Designing a minibinder for a ribosomal protein acetyltransferase

The target is [ribosomal protein bS18]-alanine N-acetyltransferase from Piscirickettsiaceae: MTSSDLSWVLSVEQQAYDYPWSEQGFEKALDDGLAYLLCDVDHRPLGYACFLTVLDEAHLLNFCIASKYVRQGVGFAAMQALIEYFKSADYQIMLLEVRESNSAVHLYKKLGFKENGIRPNYYKAMVYEGGELVQGREDAVLMSLNLADQE

The starting design is a 71-residue minibinder: QEYSGYEFKNIKGGEYYFMFKVKGKSPEEIEEKYEVIESAKYTKDGKNYIAFLVRLKKKKDLYVYLILELN

This is the structural model for those sequences.
């Protein structure tokens, strides 16, 4: 990913999430060299991933497949490539945090991620309170994948 | 588009790819560690780079690009 990709990435981010990352969030990952663009063989952008690394830990902070390509196996293939890359780079564990309501939890379990816990009320969310839809919070599910034990 | 006129060739077998910027490795270390299919040197914004197309997993035809800054 380069700065020239940010317009497309921000457009996809805003369409995908009720609480999208700011431009500054992507710029931080880009400056750290941890913002990756997923492309097809014709160099069309399909999605993106942003990481934070701490020692031998790879923290997946943002992973998105553009809505046009959802449910085509692109997300599974992209995650396999990321996992194999970080394994090849001698990272020991991949970690992520995801909304408990996010269907991507199924994708991560299929890839072998394990649930390790919950951060209560971590994410902003619209919730019902007294029959009224208001801004509240939603739990984060903490998941991890051991990279050292994989072939 | 912002690369110095180098065009990365895809090989048959891959459908999707990432480009990973690699720090703290030499080109020789990449060639020793990975199955390199193709490489190309290029210049961007006054800096020299080498891009490697590598196969990460032979049985799955899993390919990625590794990008190294040379200076």
């Amino acid at each position: 990913m380069t700065s020239s990709d940010l317009s497309w990435v921000l457009s996809v981010e805003q369409q995908a999430y009720d609480y999208p990352w700011s431009e500054q969030g992507f710029e931080k990952a880009l400056d750290d060299g941890l913002a990756y663009l997923l492309c097809d063989v014709d160099h069309r952008p399909l999605g993106y991933a942003c990481f934070l690394t701490v020692l031998d830990e790879a923290h997946l902070l943002n992973f998105c497949i553009a809505s046009k390509y959802v449910r085509q196996g692109v997300g599974f293939a992209a995650m396999q490539a990321l996992i194999e890359y970080f394994k090849s780079a001698d990272y020991q564990i991949m970690l992520l945090e995801v909304r408990e309501s996010n269907s991507a939890v199924h994708l991560y379990k299929k890839l072998g991620f394990k649930e390790n816990g919950i951060r209560p009320n971590y994410y902003k969310a619209m919730v019902y309170e007294g029959g009224e839809l208001v801004q509240g919070r939603e739990d984060a599910v903490l998941m991890s994948l051991n990279l050292a034990d994989q072939e | 588009q912002e690369y110095s006129g180098y065009e990365f060739k895809n090989i048959k077998g891959g459908e999707y790819y990432f480009m990973f910027k690699v720090k703290g490795k030499s080109p020789e270390e990449i060639e020793e560690k990975y199955e390199v299919i193709e490489s190309a040197k290029y210049t961007k914004d006054g800096k020299n780079y080498i891009a490697f197309l590598v196969r990460l997993k032979k049985k799955k035809d899993l390919y990625v690009y590794l990008i190294l800054e040379l200076n």

The site combines a strand edge with the face of a helix. The binder's first strand lies along that edge, its Y17 making a backbone hydrogen bond to target C39. Binder Y16, F18 and F20 cover a largely hydrophobic surface that includes target Y36, L38, L46, L82 and Y85. Binder L56, K57, L62 and L66 gather around target E84 and Y85 on the helix, while binder K33 and Y34 meet target S88 and D90 at its end.

Nothing here has been tested at the bench: all structures and effects on binding are a model's predictions. A script picks the substitutions, and each mutant is built on and compared with the working design, the best one so far.

The first mutant, Y16M+K33W+L56F, is predicted to diminish binding. Originally, Y16 rests against target D40, L46 and V74, K33 forms a salt bridge with target D90, and L56 leans on target E84 and Y85. The mutant cannot be placed reliably on the target, so its contacts are unknown and no single substitution can be blamed.

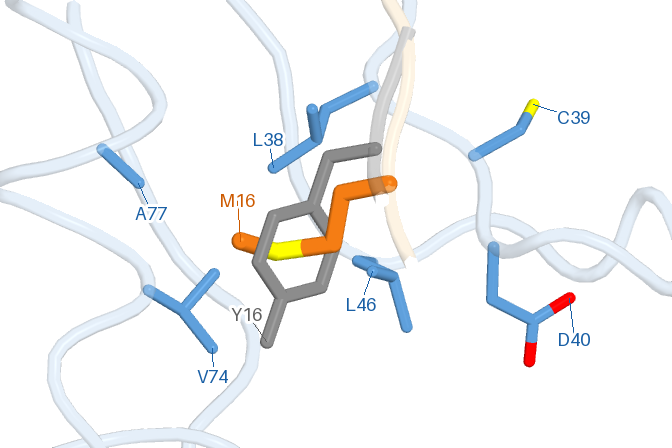
Y16M near target D40, L46 and V74, with the old side chain in gray, the new one in orange and target residues in blue. Each close-up shows one of several predicted models, with close polar atoms joined by dashes; the text counts only contacts that most of the models share.

K57N leaves predicted affinity about the same. The lysine lies against target E84, and the asparagine keeps that contact while adding a hydrogen bond. Contacts elsewhere come and go with no clear net benefit, and the starting design stays.

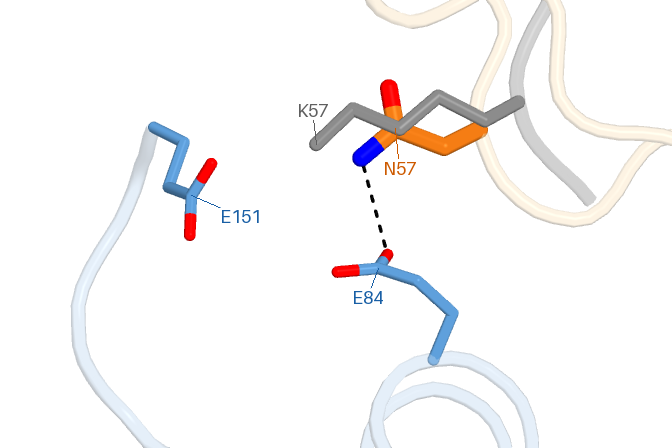
K57N with target E84 and E151.

With M19E, predicted affinity is higher. Methionine and glutamate both only graze target Y36 and L37 from the first strand, so their direct contacts do not explain the gain. Binder Y16 does pick up target L38, which may reflect a subtle shift of the strand. M19E enters the working design.

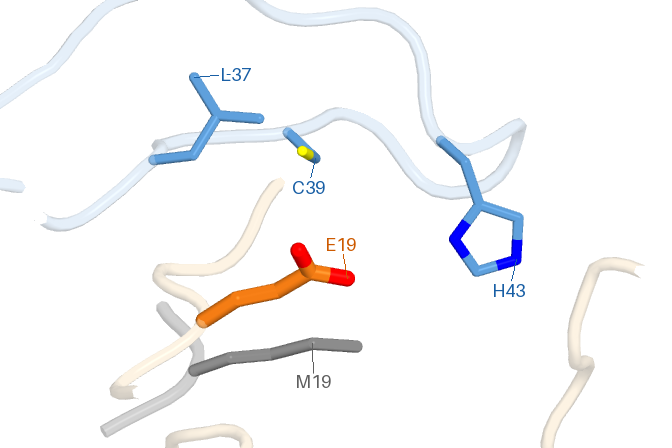
M19E beside target L37, C39 and H43.

E7H+E19K is expected to be a much weaker binder. In a binder loop, H7 reaches target V41, where E7 had no stable contact. K19 remains at the fringe of the interface, and binder Y16 loses target L38. Both substitutions remove negative charge and one adds a positive charge, so electrostatics may be involved, but the contacts give no clear cause.

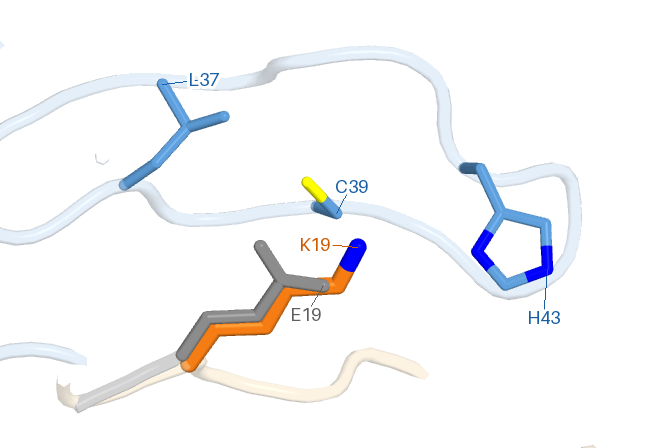
E19K beside target L37, C39 and H43.

Y17G lowers predicted affinity. The tyrosine lies against target C39, D40 and H43 and hydrogen-bonds to the histidine, whereas glycine keeps only the backbone bond to C39. The lost side chain probably matters, and glycine's flexibility also makes it a poor strand former.

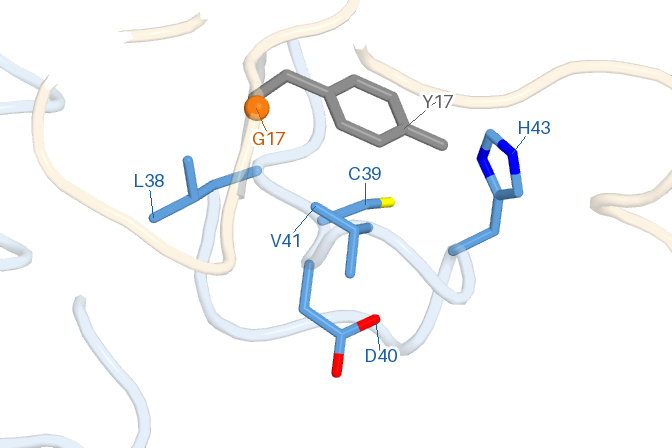
Y17G with target C39, D40 and H43.

F8L+G14V+Y34W is predicted to boost binding. All three positions are in binder loops. L8 settles against target V41, where F8 had no lasting contact, while V14 only brushes that valine, as the glycine did. W34 preserves the tyrosine's hydrogen bond to target S88, and its larger ring extends to target A89. Binder K9 also gains a salt bridge with target D42. The credit cannot be divided from this mutant alone, and all three substitutions are carried forward.

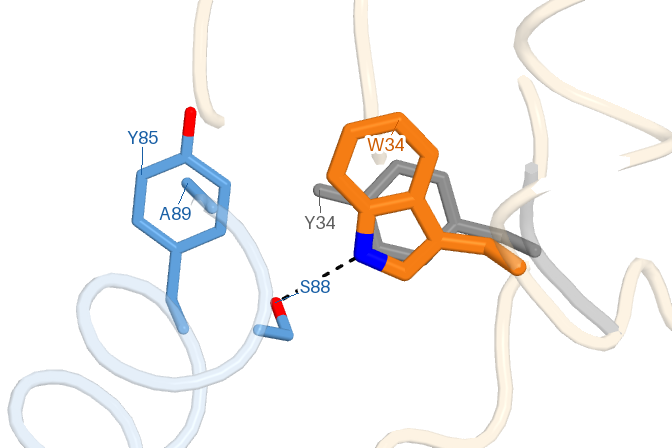
Y34W with target Y85, S88 and A89.

Predicted affinity is far lower for K57R+L62F+L66S. R57 loses the lysine's contact with target E84, F62 trades target A81 for Q80 while staying on E84, and the small, polar S66 gives up the leucine's contact with target Y85. Together they seem to loosen the binder's hold on the target helix.

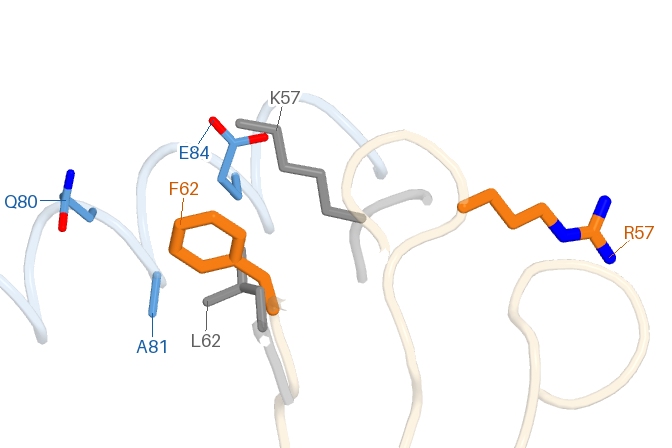
K57R and L62F near target Q80, A81 and E84, with the old binder overlaid on the new pose.

E15L+K33E is also predicted to diminish binding sharply. L15 retains the backbone hydrogen bond to target V41, but E33 loses the salt bridge to target D90, and neighboring binder W34 loses its hydrogen bond to target S88. Reversing the charge near an aspartate is the likelier cause, though it is not tested alone.

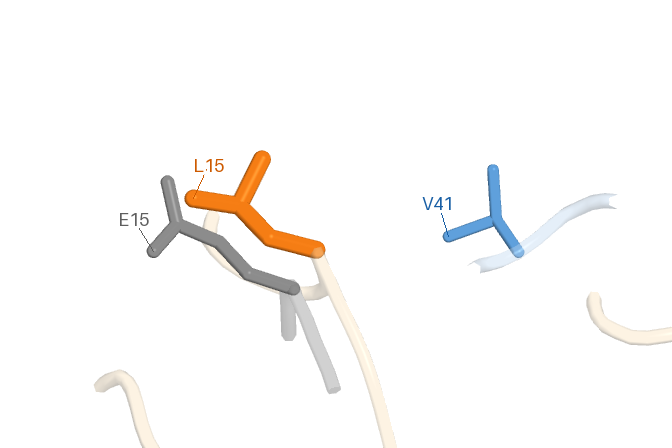
E15L beside target V41.

The reversion W34Y gives a weaker predicted binder. Tyrosine still hydrogen-bonds to target S88 but no longer reaches A89, and a restored bond from binder K33 to the target S88 backbone does not make up the difference. This isolates one member of the earlier trio: tryptophan contributes in its own right, plausibly by covering more of the helix end.

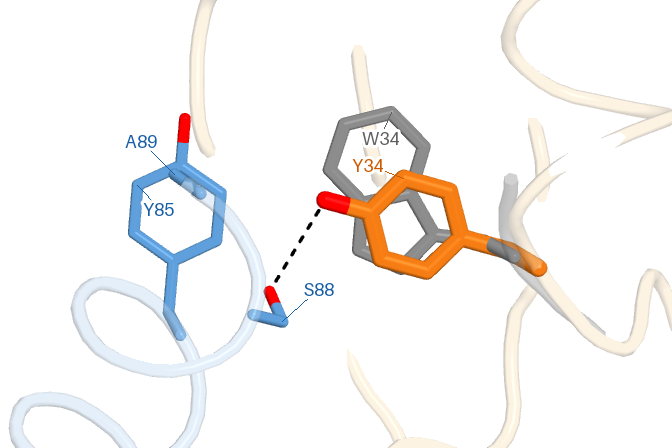
W34Y with target Y85, S88 and A89.

For F18L+F20Y+K57D, predicted affinity is much lower. The smaller L18 keeps target L38, A81 and L82 but lets go of Y36, L37 and A78. Y20 gains a hydrogen bond to target Y85 and loses L82, while D57 puts a negative charge beside target E84, where the lysine offered a positive one. Both reduced hydrophobic contact and repulsion could contribute.

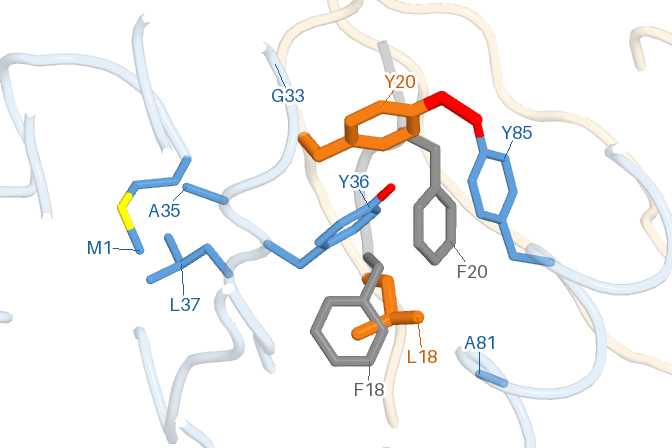
F18L and F20Y among target Y36, L37, A81 and Y85.

L8A+K21R+L56S is expected to bind far more weakly. A8 loses the leucine's contact with target V41, and position 21 stays peripheral. S56 hydrogen-bonds to target E84 but gives up Y85, and binder W34 slips off target A89. As in the previous mutant, new polar contacts appear to be poor payment for lost nonpolar ones.

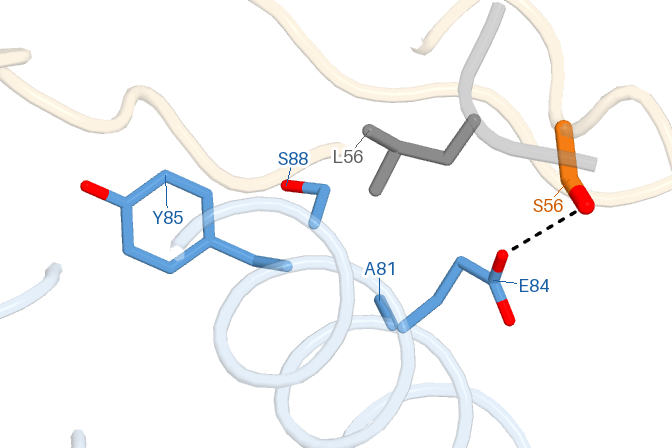
L56S with target A81, E84, Y85 and S88.

K21T+K57N is predicted to boost binding. T21, like the lysine before it, only skims target M1, G33 and Y36, while N57 hydrogen-bonds to target E84 where K57 simply lay against it. The binder's N-terminal loop also changes partners: Y3, Y6 and L8 meet target H43, as K9 and E15 give up bonds to target D42 and V41, respectively. Since K57N alone was neutral in an earlier background, the gain may come from threonine, which suits strands, or from the combination. Both substitutions join the working design.

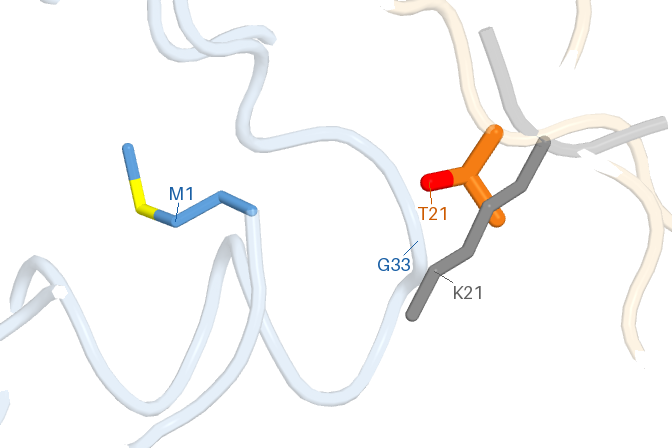
K21T near target M1 and G33.

E2K makes no appreciable difference to predicted affinity. Neither side chain holds a stable contact with the target, which may be why this loop position tolerates a charge reversal. The working design keeps E2.

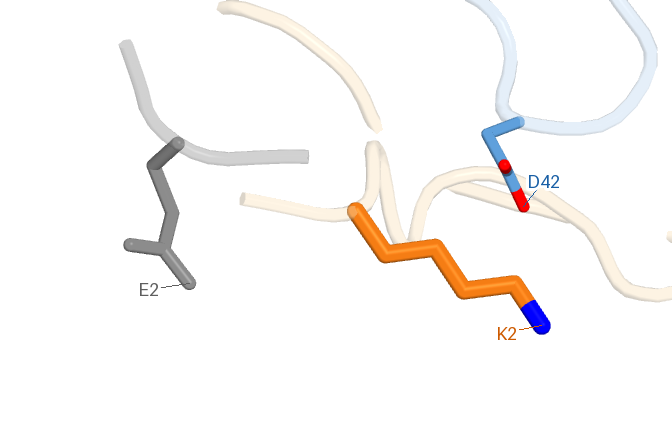
E2K and target D42, with the old binder overlaid on the new pose.

Q1K+F20Y is expected to be a much weaker binder. K1 loses the glutamine's hydrogen bond to the backbone of target S4. Y20 again bonds to target Y85 at the expense of L82, and binder F18 loses target A49. Both mutants containing F20Y fare badly, suggesting that a hydroxyl fits this hydrophobic patch poorly, although neither isolates it.

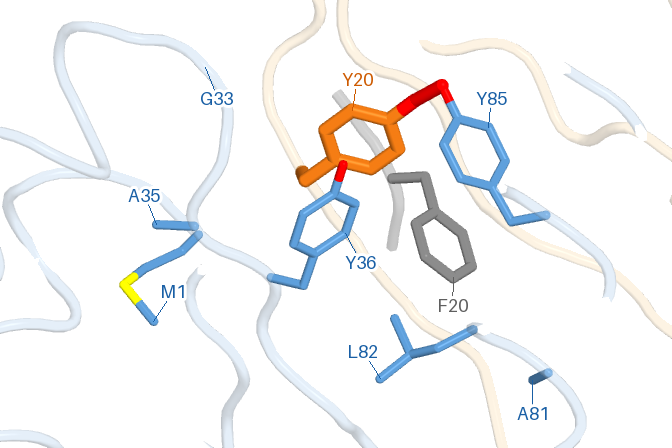
F20Y among target Y36, L82 and Y85.

Predicted affinity is lower with Y3T+W34N. Y3 had rested on target H43, and W34 on target S88 and A89, but neither smaller replacement keeps a steady contact. That agrees with the reversion at position 34, though the loss of Y3 may share the blame.

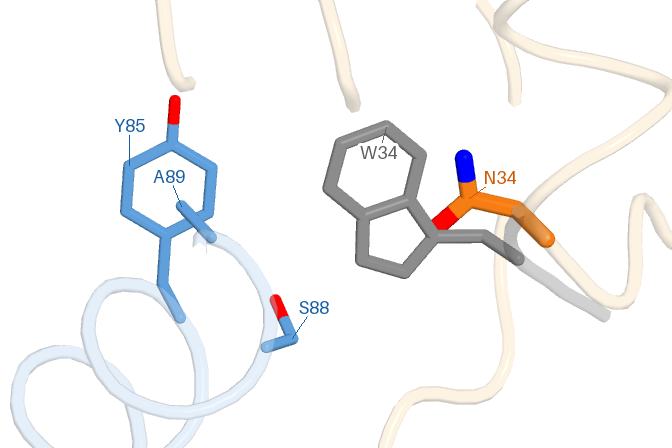
W34N with target Y85, S88 and A89.

K9Y+Y17W is predicted to diminish binding greatly. K9 only grazed target V41, and Y9 finds no stable partner. W17 leans on target V41 but lacks the backbone hydrogen bond to target C39, which even glycine had preserved. The bulky ring may be disturbing the strand pairing.

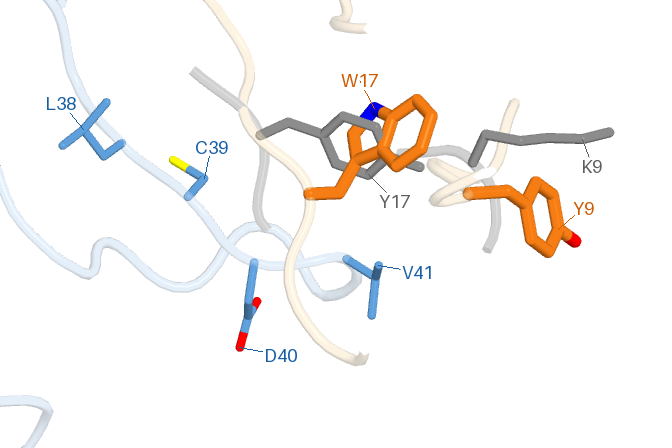
Y17W and K9Y near target L38, C39, D40 and V41.

Y6R+T21S+L66E has a far lower predicted affinity. R6 loses the tyrosine's contacts with target H43, and binder Y3 and L8 come away from that histidine too. S21 is as peripheral as the threonine was. E66 still touches target Y85, but puts a charge where leucine offered a nonpolar surface. The loosened loop and the cost of partly burying a carboxylate are both plausible causes.

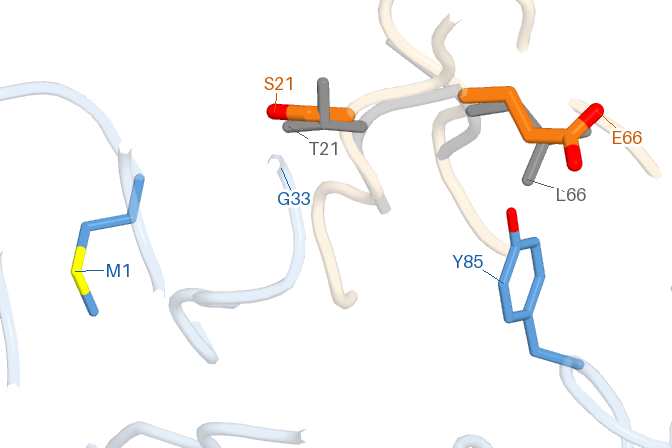
T21S and L66E with target M1, G33 and Y85.

The best design overall carries F8L+G14V+M19E+K21T+Y34W+K57N. It is predicted to be a much stronger binder than the starting design, and its interface is modelled with confidence.

Its sequence is: QEYSGYELKNIKGVEYYFEFTVKGKSPEEIEEKWEVIESAKYTKDGKNYIAFLVRLNKKKDLYVYLILELN

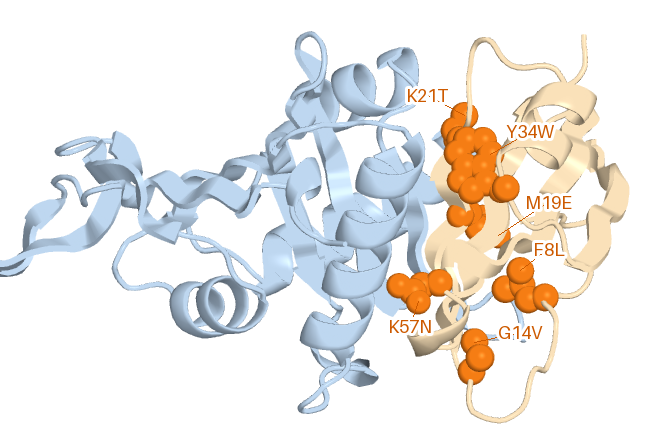
The final complex, with the target in pale blue, the binder in pale orange and side chains that differ from the start as orange spheres.

For this target, the predictions favor a binder strand that pairs with the target's strand edge and lays aromatic rings on the adjoining hydrophobic surface. In the final design, the backbones of Y17 and E19 bond to target C39 and L37, while Y16, F18 and F20 cover the patch around target Y36, L38, L46 and L82. Tyrosine is preferred to glycine at binder position 17, and glutamate to methionine at 19, the latter for reasons the contacts leave open.

Along the target helix, the favored design has leucines at binder positions 56, 62 and 66, and asparagine at 57 facing target E84, where lysine also serves. At the helix end, it has a positive K33 for target D90 and the broad ring of W34 over target S88 and A89. In the binder's N-terminal loop, Y3, Y6 and L8 supply aromatic and aliphatic contacts around target V41 and H43.

The predictions argue against acidic residues facing target E84 or D90, small or polar replacements for the binder's interface leucines, a smaller side chain at 18, a hydroxyl at 20 and tryptophan at 17. These warnings come from mutants with several substitutions, so each is tentative. Taken together, they favor preserving strand pairing and hydrophobic coverage over adding a hydrogen bond at their expense.